# Substitutions in a helical minibinder against a Fusobacterium Rho N-terminal domain protein

A leucine at the very end of the target chain was the landmark of this site, with the second helix of the starting binder gathered around it. The target was a Rho termination factor N-terminal domain-containing protein from Fusobacterium, possibly just one domain of it, and the binder was a 93-residue minibinder.

Target sequence: MIVKALEKIRHNEIVYEKNSIFEVDQHSGEVLIKKKAAEIVEENVDQEDELEKMTVAELKQKAEKLGIDLKATKKDDIIAEIKEVTNEL

Starting binder: SNSNMTPKEKRKFYKSRYKLFKRMHKVKIKSKPRYKRKAARLEKKLRKKGKKMSKKMVKKTKKKIDQNFLQIIVNTRHIPKLTKLIAEAKKNQ

This is the structural model for those sequences.
């Protein structure tokens, strides 16, 4: 889970300054969010919604930057190909 | 494994996966210092010119800095996964 500090946080003897972004285990992250000491940072939500908003040209550029050699030509098939690869990660 | 594949189809499949993940791994390694440099430049901008920037521009700049650090974390997490995927694809060729 990736979070952004809303205040200075001490976690596992590490000090995180306000506004720092860091990774924690799921349980610790949920505790920090419930206490309003941190907020969740969305990792992949923008990728899915952003893909649907992209043109074919933009999707091809994204695939190239990811190192994906696209085989599909139709938009929906290109999106599926990108998602299939990124889901391995 | 894919039990319905011929040996030739199996080799082609894993060779394609190896090439894909090796390219992705290279891209993610190369991108990390680029994100770090961009974040550092934006932080320097805030430090030197922040008092002359509108509140809206400061907020937008901070959001860009956050997004660069997020990409560094995500790419760092992906690198060992890609290393494992590359090794598995090579082994199964």
């Amino acid at each position: 889970m990736i979070v952004k500090a809303l205040e200075k946080i001490r976690h596992n003897e590490i000090v995180y300054e306000k506004n720092s972004i860091f990774e924690v285990d799921q349980h610790s992250g949920e505790v920090l969010i419930k206490k309003k000491a941190a907020e969740i940072v969305e990792e992949n939500v923008d990728q899915e919604d952003e893909l649907e908003k992209m043109t074919v040209a933009e999707l091809k550029q994204k695939a190239e930057k990811l190192g994906i050699d696209l085989k599909a030509t139709k938009k929906d098939d290109i999106i599926a190909e990108i998602k299939e690869v990124t889901n391995e990660l | 494994s894919n039990s319905n594949m011929t040996p030739k189809e199996k080799r082609k499949f894993y060779k394609s996966r190896y090439k894909l993940f090796k390219r992705m791994h290279k891209v993610k390694i190369k991108s990390k210092p680029r994100y770090k440099r961009k974040a550092a430049r934006l932080e320097k901008k805030l430090r030197k010119k922040g008092k002359k920037m509108s509140k809206k521009m400061v907020k937008k700049t901070k959001k860009k800095i956050d997004q660069n650090f997020l990409q560094i974390i995500v790419n760092t997490r992906h690198i060992p996964k890609l290393t494992k995927l590359i090794a598995e694809a090579k082994k199964n060729q």

All structures and all shifts in binding described here came from computation, not from experiment. Each variant was built on the current lead and replaced it only by outperforming it in silico.

In the starting model, binder helix 1 lay against target Leu66, Gly67, Ile68, Val85 and Glu88. Helix 2 crossed the target strands carrying Ile2, Ile21 and Phe22, then reached the target's terminal Leu89.

## Binder position 66 and the target strands

The first variant combined F21L with D66Y, and it underperformed the starting design in silico. Binder Phe21 had rested against target Glu88, while binder Asp66 had touched target Ile21 and formed a salt bridge with Lys4. Leucine offers less surface than phenylalanine, and tyrosine replaces a small charged group with a bulky neutral ring. No reliable pose emerged, and either change could have been responsible.

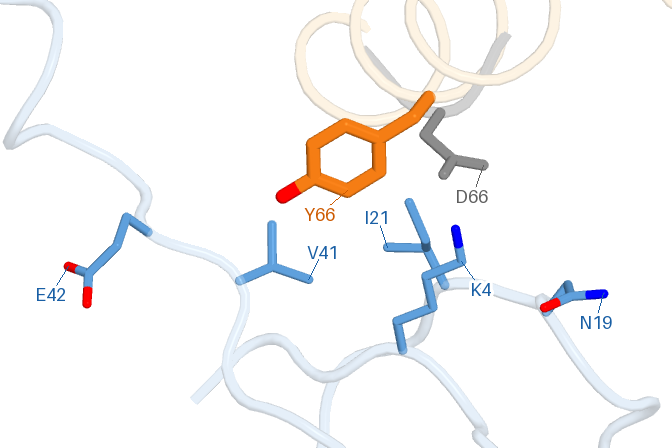
D66Y is overlaid on the earlier pose near target Lys4, Asn19 and Ile21, with the old side chain gray, the new one orange and target residues blue. Dashes in these pictures mark polar contacts in a single prediction; a bond that most other predictions lack is treated as absent in the text.

Pairing F21L with D66Q also decreased predicted affinity. Glutamine kept binder position 66 polar but gave up the charge that had paired with target Lys4, and the binding geometry was uncertain. The shared F21L was a possible culprit in both variants, but it was never tested alone.

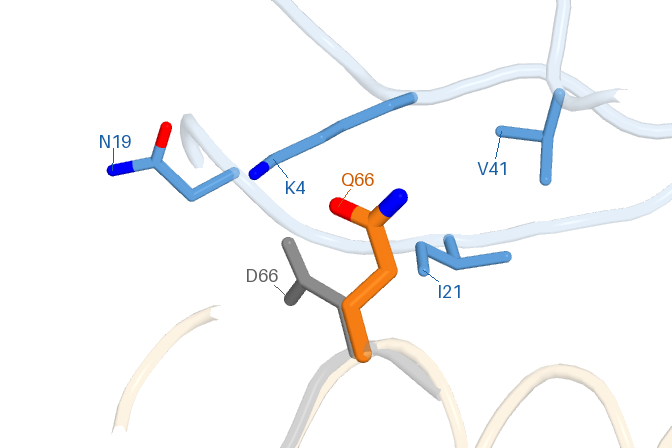
D66Q is shown on the earlier pose beside target Lys4, Asn19, Ile21 and Val41.

With D66P and K81R, predicted affinity decreased sharply. Proline lacks the backbone amide hydrogen that a helix uses, so it may have distorted helix 2 as well as removing the bridge to target Lys4. Binder Lys81 had lain against target Leu89 and hydrogen-bonded to its backbone. The model was too uncertain to show whether arginine could do the same.

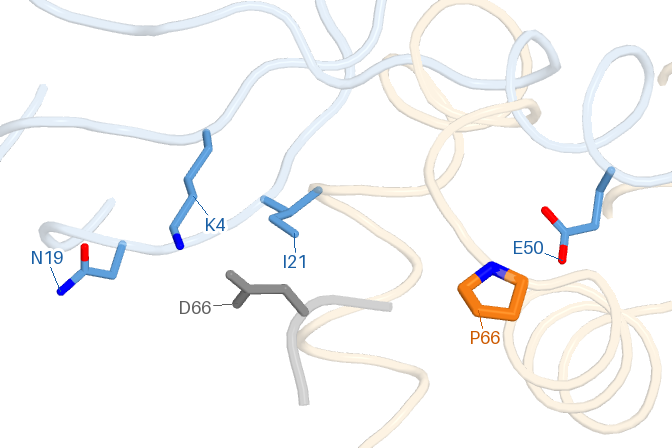
D66P is placed on the earlier pose near target Lys4, Asn19 and Ile21.

## The target's C-terminus, Gly67 loop and nearby glutamates

A variant carrying L70N, R77H and L85T underperformed by a wide margin in silico. Binder Leu70 had covered target Ile2 and Val41, binder Arg77 had formed salt bridges with target Glu23 and Glu43, and binder Leu85 had only grazed the target's last two residues. No dependable complex was obtained. Removing hydrophobic surface and positive charge together plausibly cost helix 2 too much.

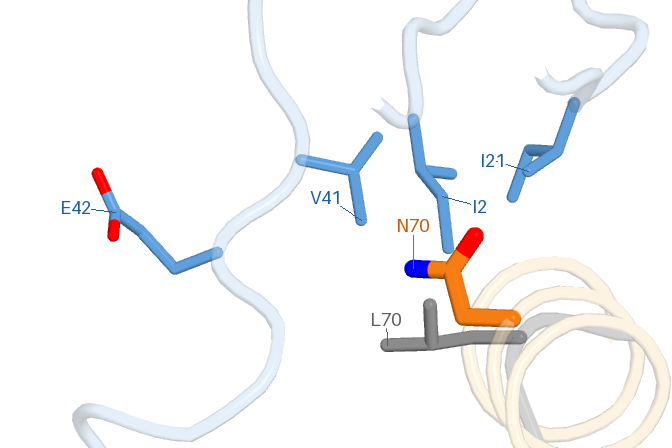
L70N is overlaid on the earlier pose beside target Ile2, Ile21 and Val41.

R17H, L20F and H78L together brought a large decrease in predicted affinity. In the current lead, binder Arg17 paired with target Glu88, binder Leu20 sat against target Ile68 and Val85, and binder His78 met target Leu89. Histidine is shorter than arginine and mostly neutral, and phenylalanine may have been too wide for the leucine's place. Both ideas remained inferences, because the variant could not be positioned reliably.

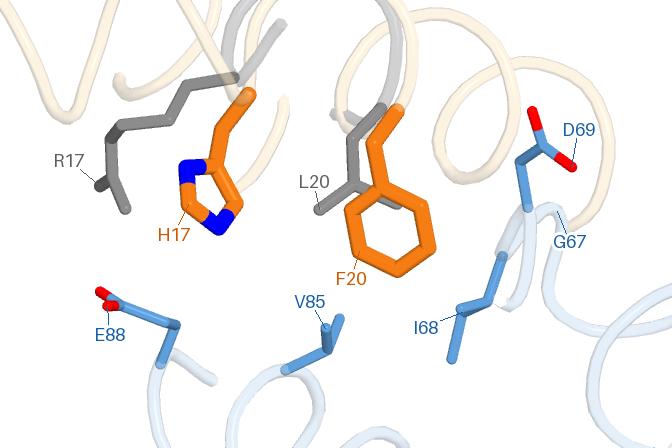
L20F and R17H appear on the earlier pose with target Gly67, Ile68, Val85 and Glu88.

The combination of R23N, R77Q and K81R underperformed in silico. It shortened the binder side chain lying on target Gly67, neutralized the one facing target Glu23 and Glu43, and reshaped the hydrogen-bond donor to target Leu89. Less positive charge near an acidic surface was one possible cause, though there was no trustworthy pose to check.

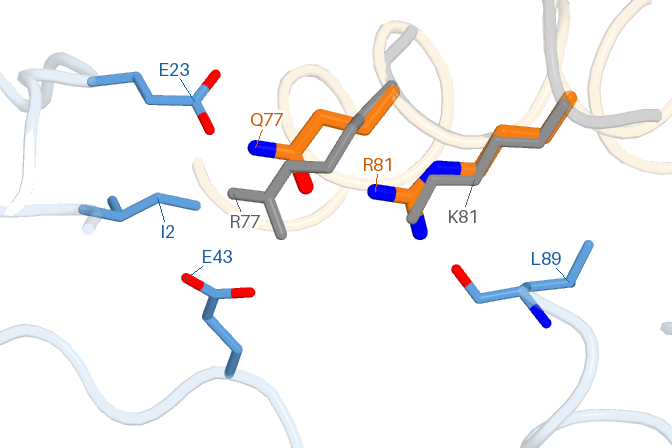
R77Q and K81R are drawn on the earlier pose with target Glu23, Glu43 and Leu89.

Next came L20W, R23L and H78Y, which greatly decreased predicted affinity. The original binder residues had contacted target Ile68 and Val85, Gly67, and Leu89, respectively, and their replacements could not be placed with confidence. Both variants with an aromatic ring at binder position 20 fared poorly. That suggested limited room there, although each carried other substitutions, including one at binder His78.

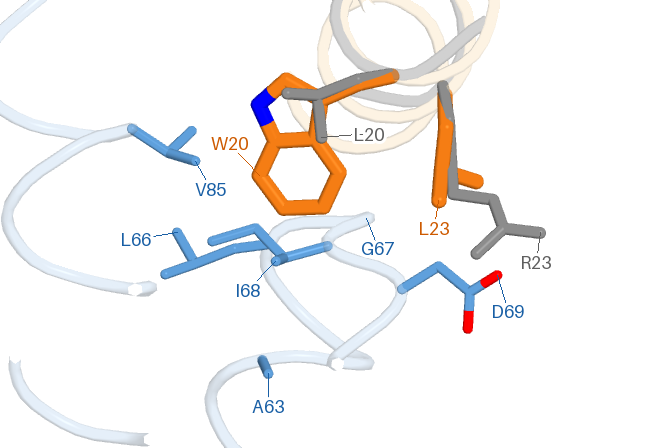
L20W and R23L are superimposed on the earlier pose near target Leu66, Gly67, Ile68 and Val85.

H78I with L85M strongly underperformed in silico. The binder lost the histidine ring that had leaned on target Leu89 and gained a flexible methionine at the fringe of the interface, and its placement became unclear. Leucine, tyrosine and isoleucine at position 78 had now all appeared in poor variants, hinting that added hydrophobicity was no substitute for histidine's shape and polarity.

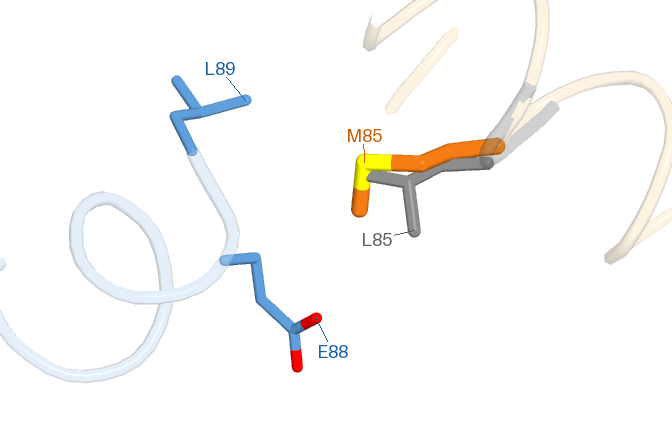
L85M is shown on the earlier pose next to target Glu88 and Leu89.

Predicted affinity decreased steeply with K28R and L85V as well. Binder Lys28 had only brushed target Leu89, and binder Leu85 had made similarly faint contact with target Glu88 and Leu89. These contacts did not explain so large a loss, and the variant gave no reliable pose. Valine's modest helix propensity may have contributed.

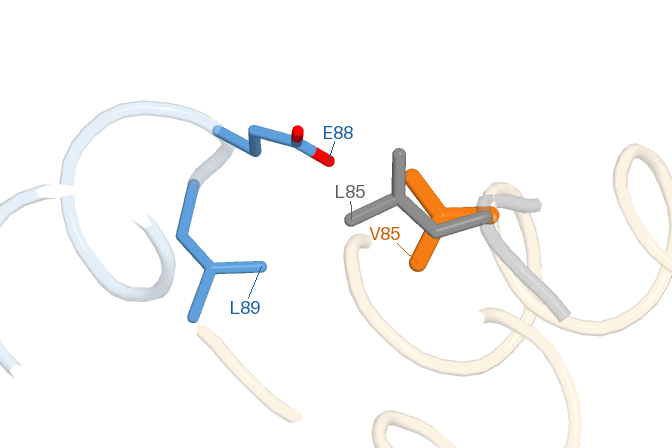
L85V is shown with target Glu88 and Leu89.

## The middle of helix 2 and target Ile2

The variant with R17W, I73L and L85Y underperformed heavily in silico. Tryptophan could not reproduce the salt bridge from binder Arg17 to target Glu88. Binder Ile73 had nestled among target Ile2, Ile21 and Phe22, where leucine's different branching might have altered the fit, and tyrosine added bulk near the target's C-terminus. The new contacts were unresolved, and the effects could not be separated.

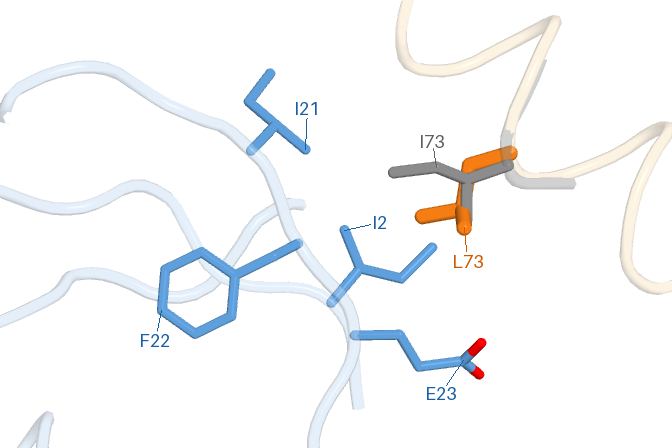
I73L is overlaid on the earlier pose among target Ile2, Ile21, Phe22 and Glu23.

L70R, I73K and R77K decreased predicted affinity. The binder adopted a different pose, in which none of the new side chains held a consistent contact with the target. Binder Leu70 and Ile73 had covered the nonpolar patch of target Ile2, Ile21, Phe22 and Val41. Burying charges there would be costly, which probably encouraged the move, and the salt bridges from binder position 77 disappeared too.

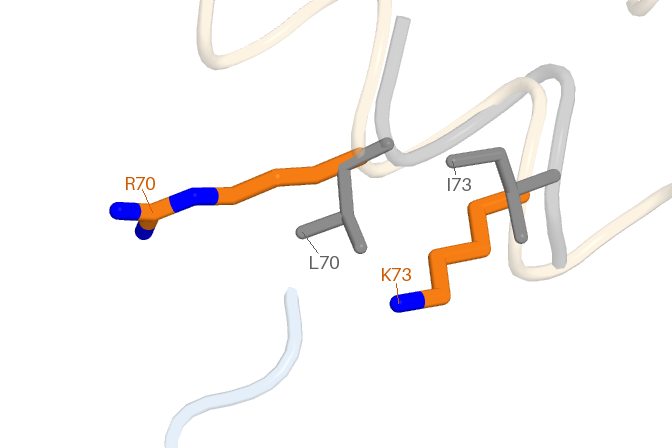
L70R and I73K are shown with the old binder overlaid on the new pose, with no target residue near enough to draw.

Combining H25G, D66T and R77K produced a large decrease in predicted affinity. Binder His25 had no persistent target contact, but glycine there could have destabilized helix 1. Threonine removed the charge facing target Lys4, while lysine offered target Glu23 and Glu43 less hydrogen-bonding reach than arginine. The pose was uncertain, and no single substitution could be blamed.

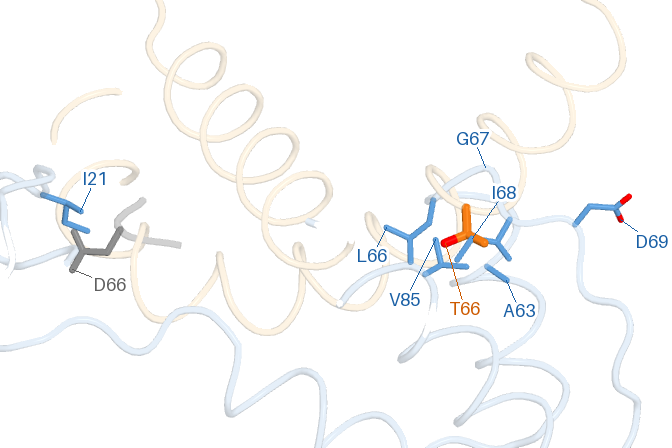
D66T is shown on the earlier pose in a view that includes target Ile21, Leu66, Gly67 and Val85.

M24F, L70Y and R77Q underperformed in silico, so the starting design remained the current lead. Binder Met24 had fitted against target Gly67 and Val85, and binder Leu70 against target Ile2 and Val41. Rigid rings may have suited those surfaces less well, and glutamine could not keep the salt bridges of binder Arg77. The modelled complex was too doubtful to confirm either explanation.

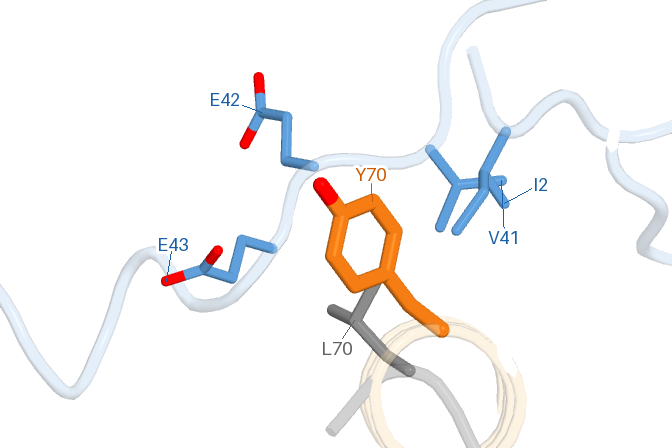
L70Y is shown near target Ile2, Val41, Glu42 and Glu43.

## Around target Leu66 and Ile21

A variant with K28Q, F69Y and I72V outperformed the starting design by a wide margin in silico and became the current lead. Where binder Lys28 had merely skimmed target Leu89, Gln28 lay against target Leu66 and hydrogen-bonded to its backbone. Binder Phe69 had made no lasting contact, whereas Tyr69 rested on target Ser20 and Ile21. Binder position 72 had no steady partner before or after.

Helix 1 also redistributed its contacts. Binder Met24 gained target Leu66 and Ile68, while binder Leu20 lost target Ile68 and Val85 and binder Arg23 lost target Gly67. A neutral amide suits the exposed backbone at the end of a target helix, making Gln28 a plausible contributor, but the gain belonged to the three substitutions as a set.

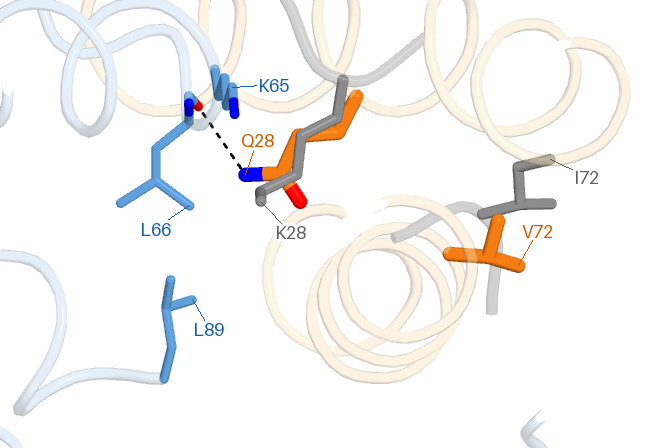
K28Q and I72V are shown with target Lys65, Leu66 and Leu89.

Adding D66T and I73A increased predicted affinity, and both were carried forward. Binder Thr66 gave up the salt bridge to target Lys4 but stayed against target Ile21 and hydrogen-bonded to its backbone. Binder Ile73 had spanned target Ile2, Ile21, Phe22 and Glu23, whereas the smaller Ala73 met target Ile2 and Val41.

Elsewhere, binder Lys36 gained a salt bridge to target Glu23 as binder Arg77 lost its own, and binder Tyr69 left target Ser20. The binder's Glu43 gained contact with target Ile14 and a hydrogen bond to target Tyr16. The smaller side chain at 73 may have let the helices settle differently across the strands. D66T had earlier appeared in a much poorer variant, a reminder that a combined result says little about any one member.

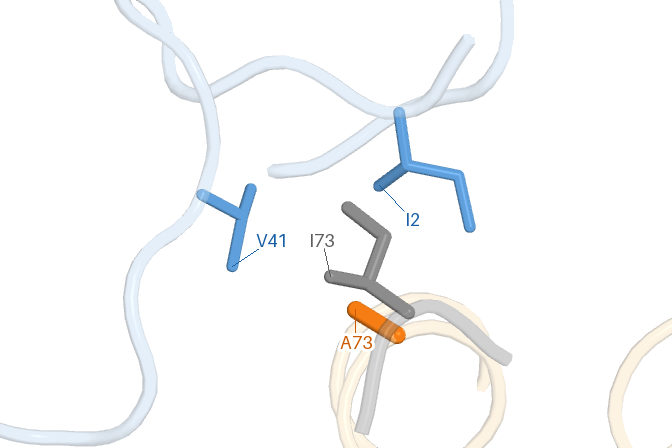
I73A is shown beside target Ile2 and Val41, with the old binder overlaid on the new pose.

R23S, I65P and L70Q greatly decreased predicted affinity relative to this new lead and were dropped. By then, binder Arg23 hydrogen-bonded to the backbone of target Gly67 and touched target Asp69. Binder Leu70 rested on target Ile21, which binder Ile65 only grazed. No credible pose was found. Serine was probably too short to reach, glutamine made a nonpolar contact polar, and proline may have disrupted helix 2.

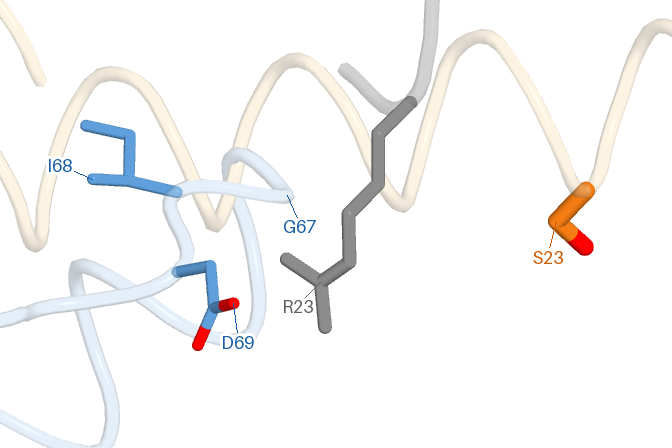
R23S is placed on the earlier pose near target Gly67, Ile68 and Asp69.

Q28K and T66D restored two starting residues, and the variant strongly underperformed the current lead in silico. Binder Asp66 recovered its salt bridge to target Lys4, but the hydrogen bonds to the backbones of target Leu66 and Ile21 vanished. Binder Arg23 also lost its bond to target Gly67, and binder Met24 lost target Leu66 and Ile68. Renewed contacts from binder Phe21 and Leu70 evidently did not compensate. This showed that Gln28 and Thr66, taken together, mattered to the prediction, without revealing the share of each.

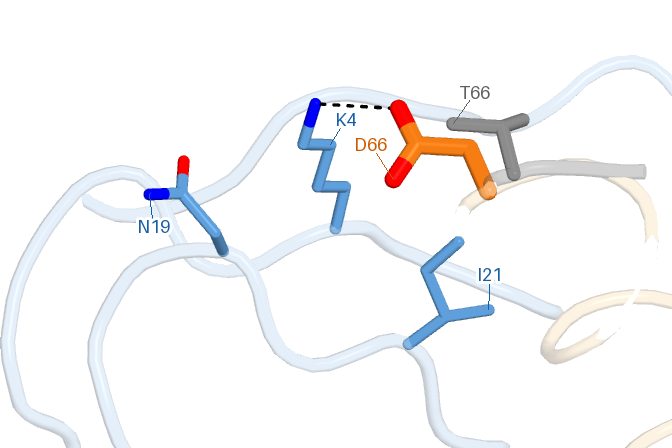
T66D is shown near target Lys4, Asn19 and Ile21, with the old binder overlaid on the new pose.

## The charged rim

With F21W, Y35I and R77V, predicted affinity was essentially unchanged, and the current lead was retained. Binder Trp21 only brushed target Glu88, binder Ile35 made firmer contact with target Lys65 than tyrosine had, and binder Val77 leaned on target Glu43 in place of a salt bridge. Gains included a salt bridge from binder Arg23 to target Asp69 and a hydrogen bond from binder Ser31 to the backbone of target Lys65. These may have offset the contacts that binder Arg23 and Met24 lost around target Gly67. In this setting, at least, Arg77 was replaceable.

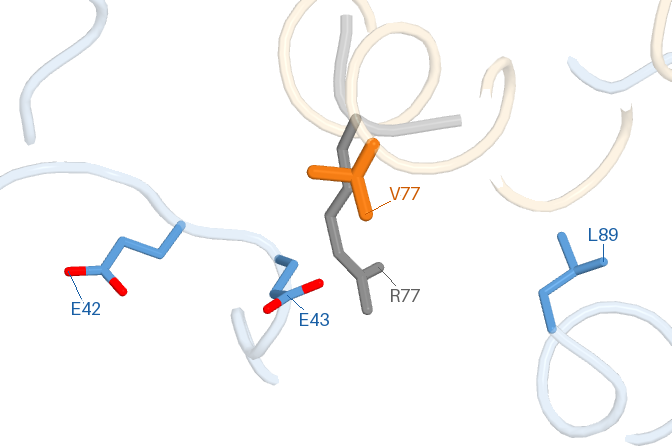
R77V is shown with target Glu42, Glu43 and Leu89.

## The whole interface

The best design overall carried K28Q, D66T, F69Y, I72V and I73A. It far outperformed the starting binder in silico, and its interface was modelled with confidence.

Final binder: SNSNMTPKEKRKFYKSRYKLFKRMHKVQIKSKPRYKRKAARLEKKLRKKGKKMSKKMVKKTKKKITQNYLQVAVNTRHIPKLTKLIAEAKKNQ

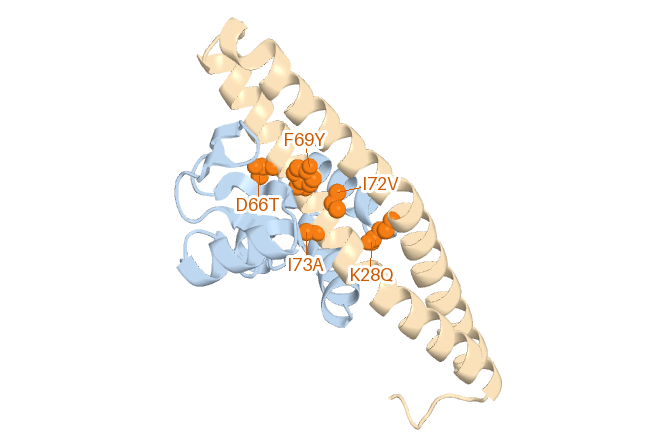
The final complex is shown with the target pale blue, the binder pale orange and the side chains that differ from the start as orange spheres.

The predictions most clearly favored neutral polar side chains able to reach the target's backbone: binder Gln28 at target Leu66, together with binder Thr66 at target Ile21. Around them, the preferred design placed flexible, nonpolar Met24 between the target's Gly67 loop and Val85. On the strands, it spread binder Tyr69 over target Ile2, Ile21, Phe22 and Glu23, supported by the binder's aliphatic Leu70 and Val72 and small Ala73.

At the edges, the favored model held target Leu89 with binder His78, Lys81 and Leu82. Binder Arg17, Lys36, Lys62 and Arg77 met target Glu88, Glu23, Glu17 and Glu43, respectively, though the last pairing appeared negotiable.

The predictions disfavored variants with proline or glycine in the binder helices, charges at binder positions 70 and 73, aromatic rings at 20, or replacements for His78 or Leu85. All of those warnings came from combined substitutions and so remained tentative. Overall, the models preferred close nonpolar contact backed by hydrogen bonds to the target's backbone, even at the price of a salt bridge.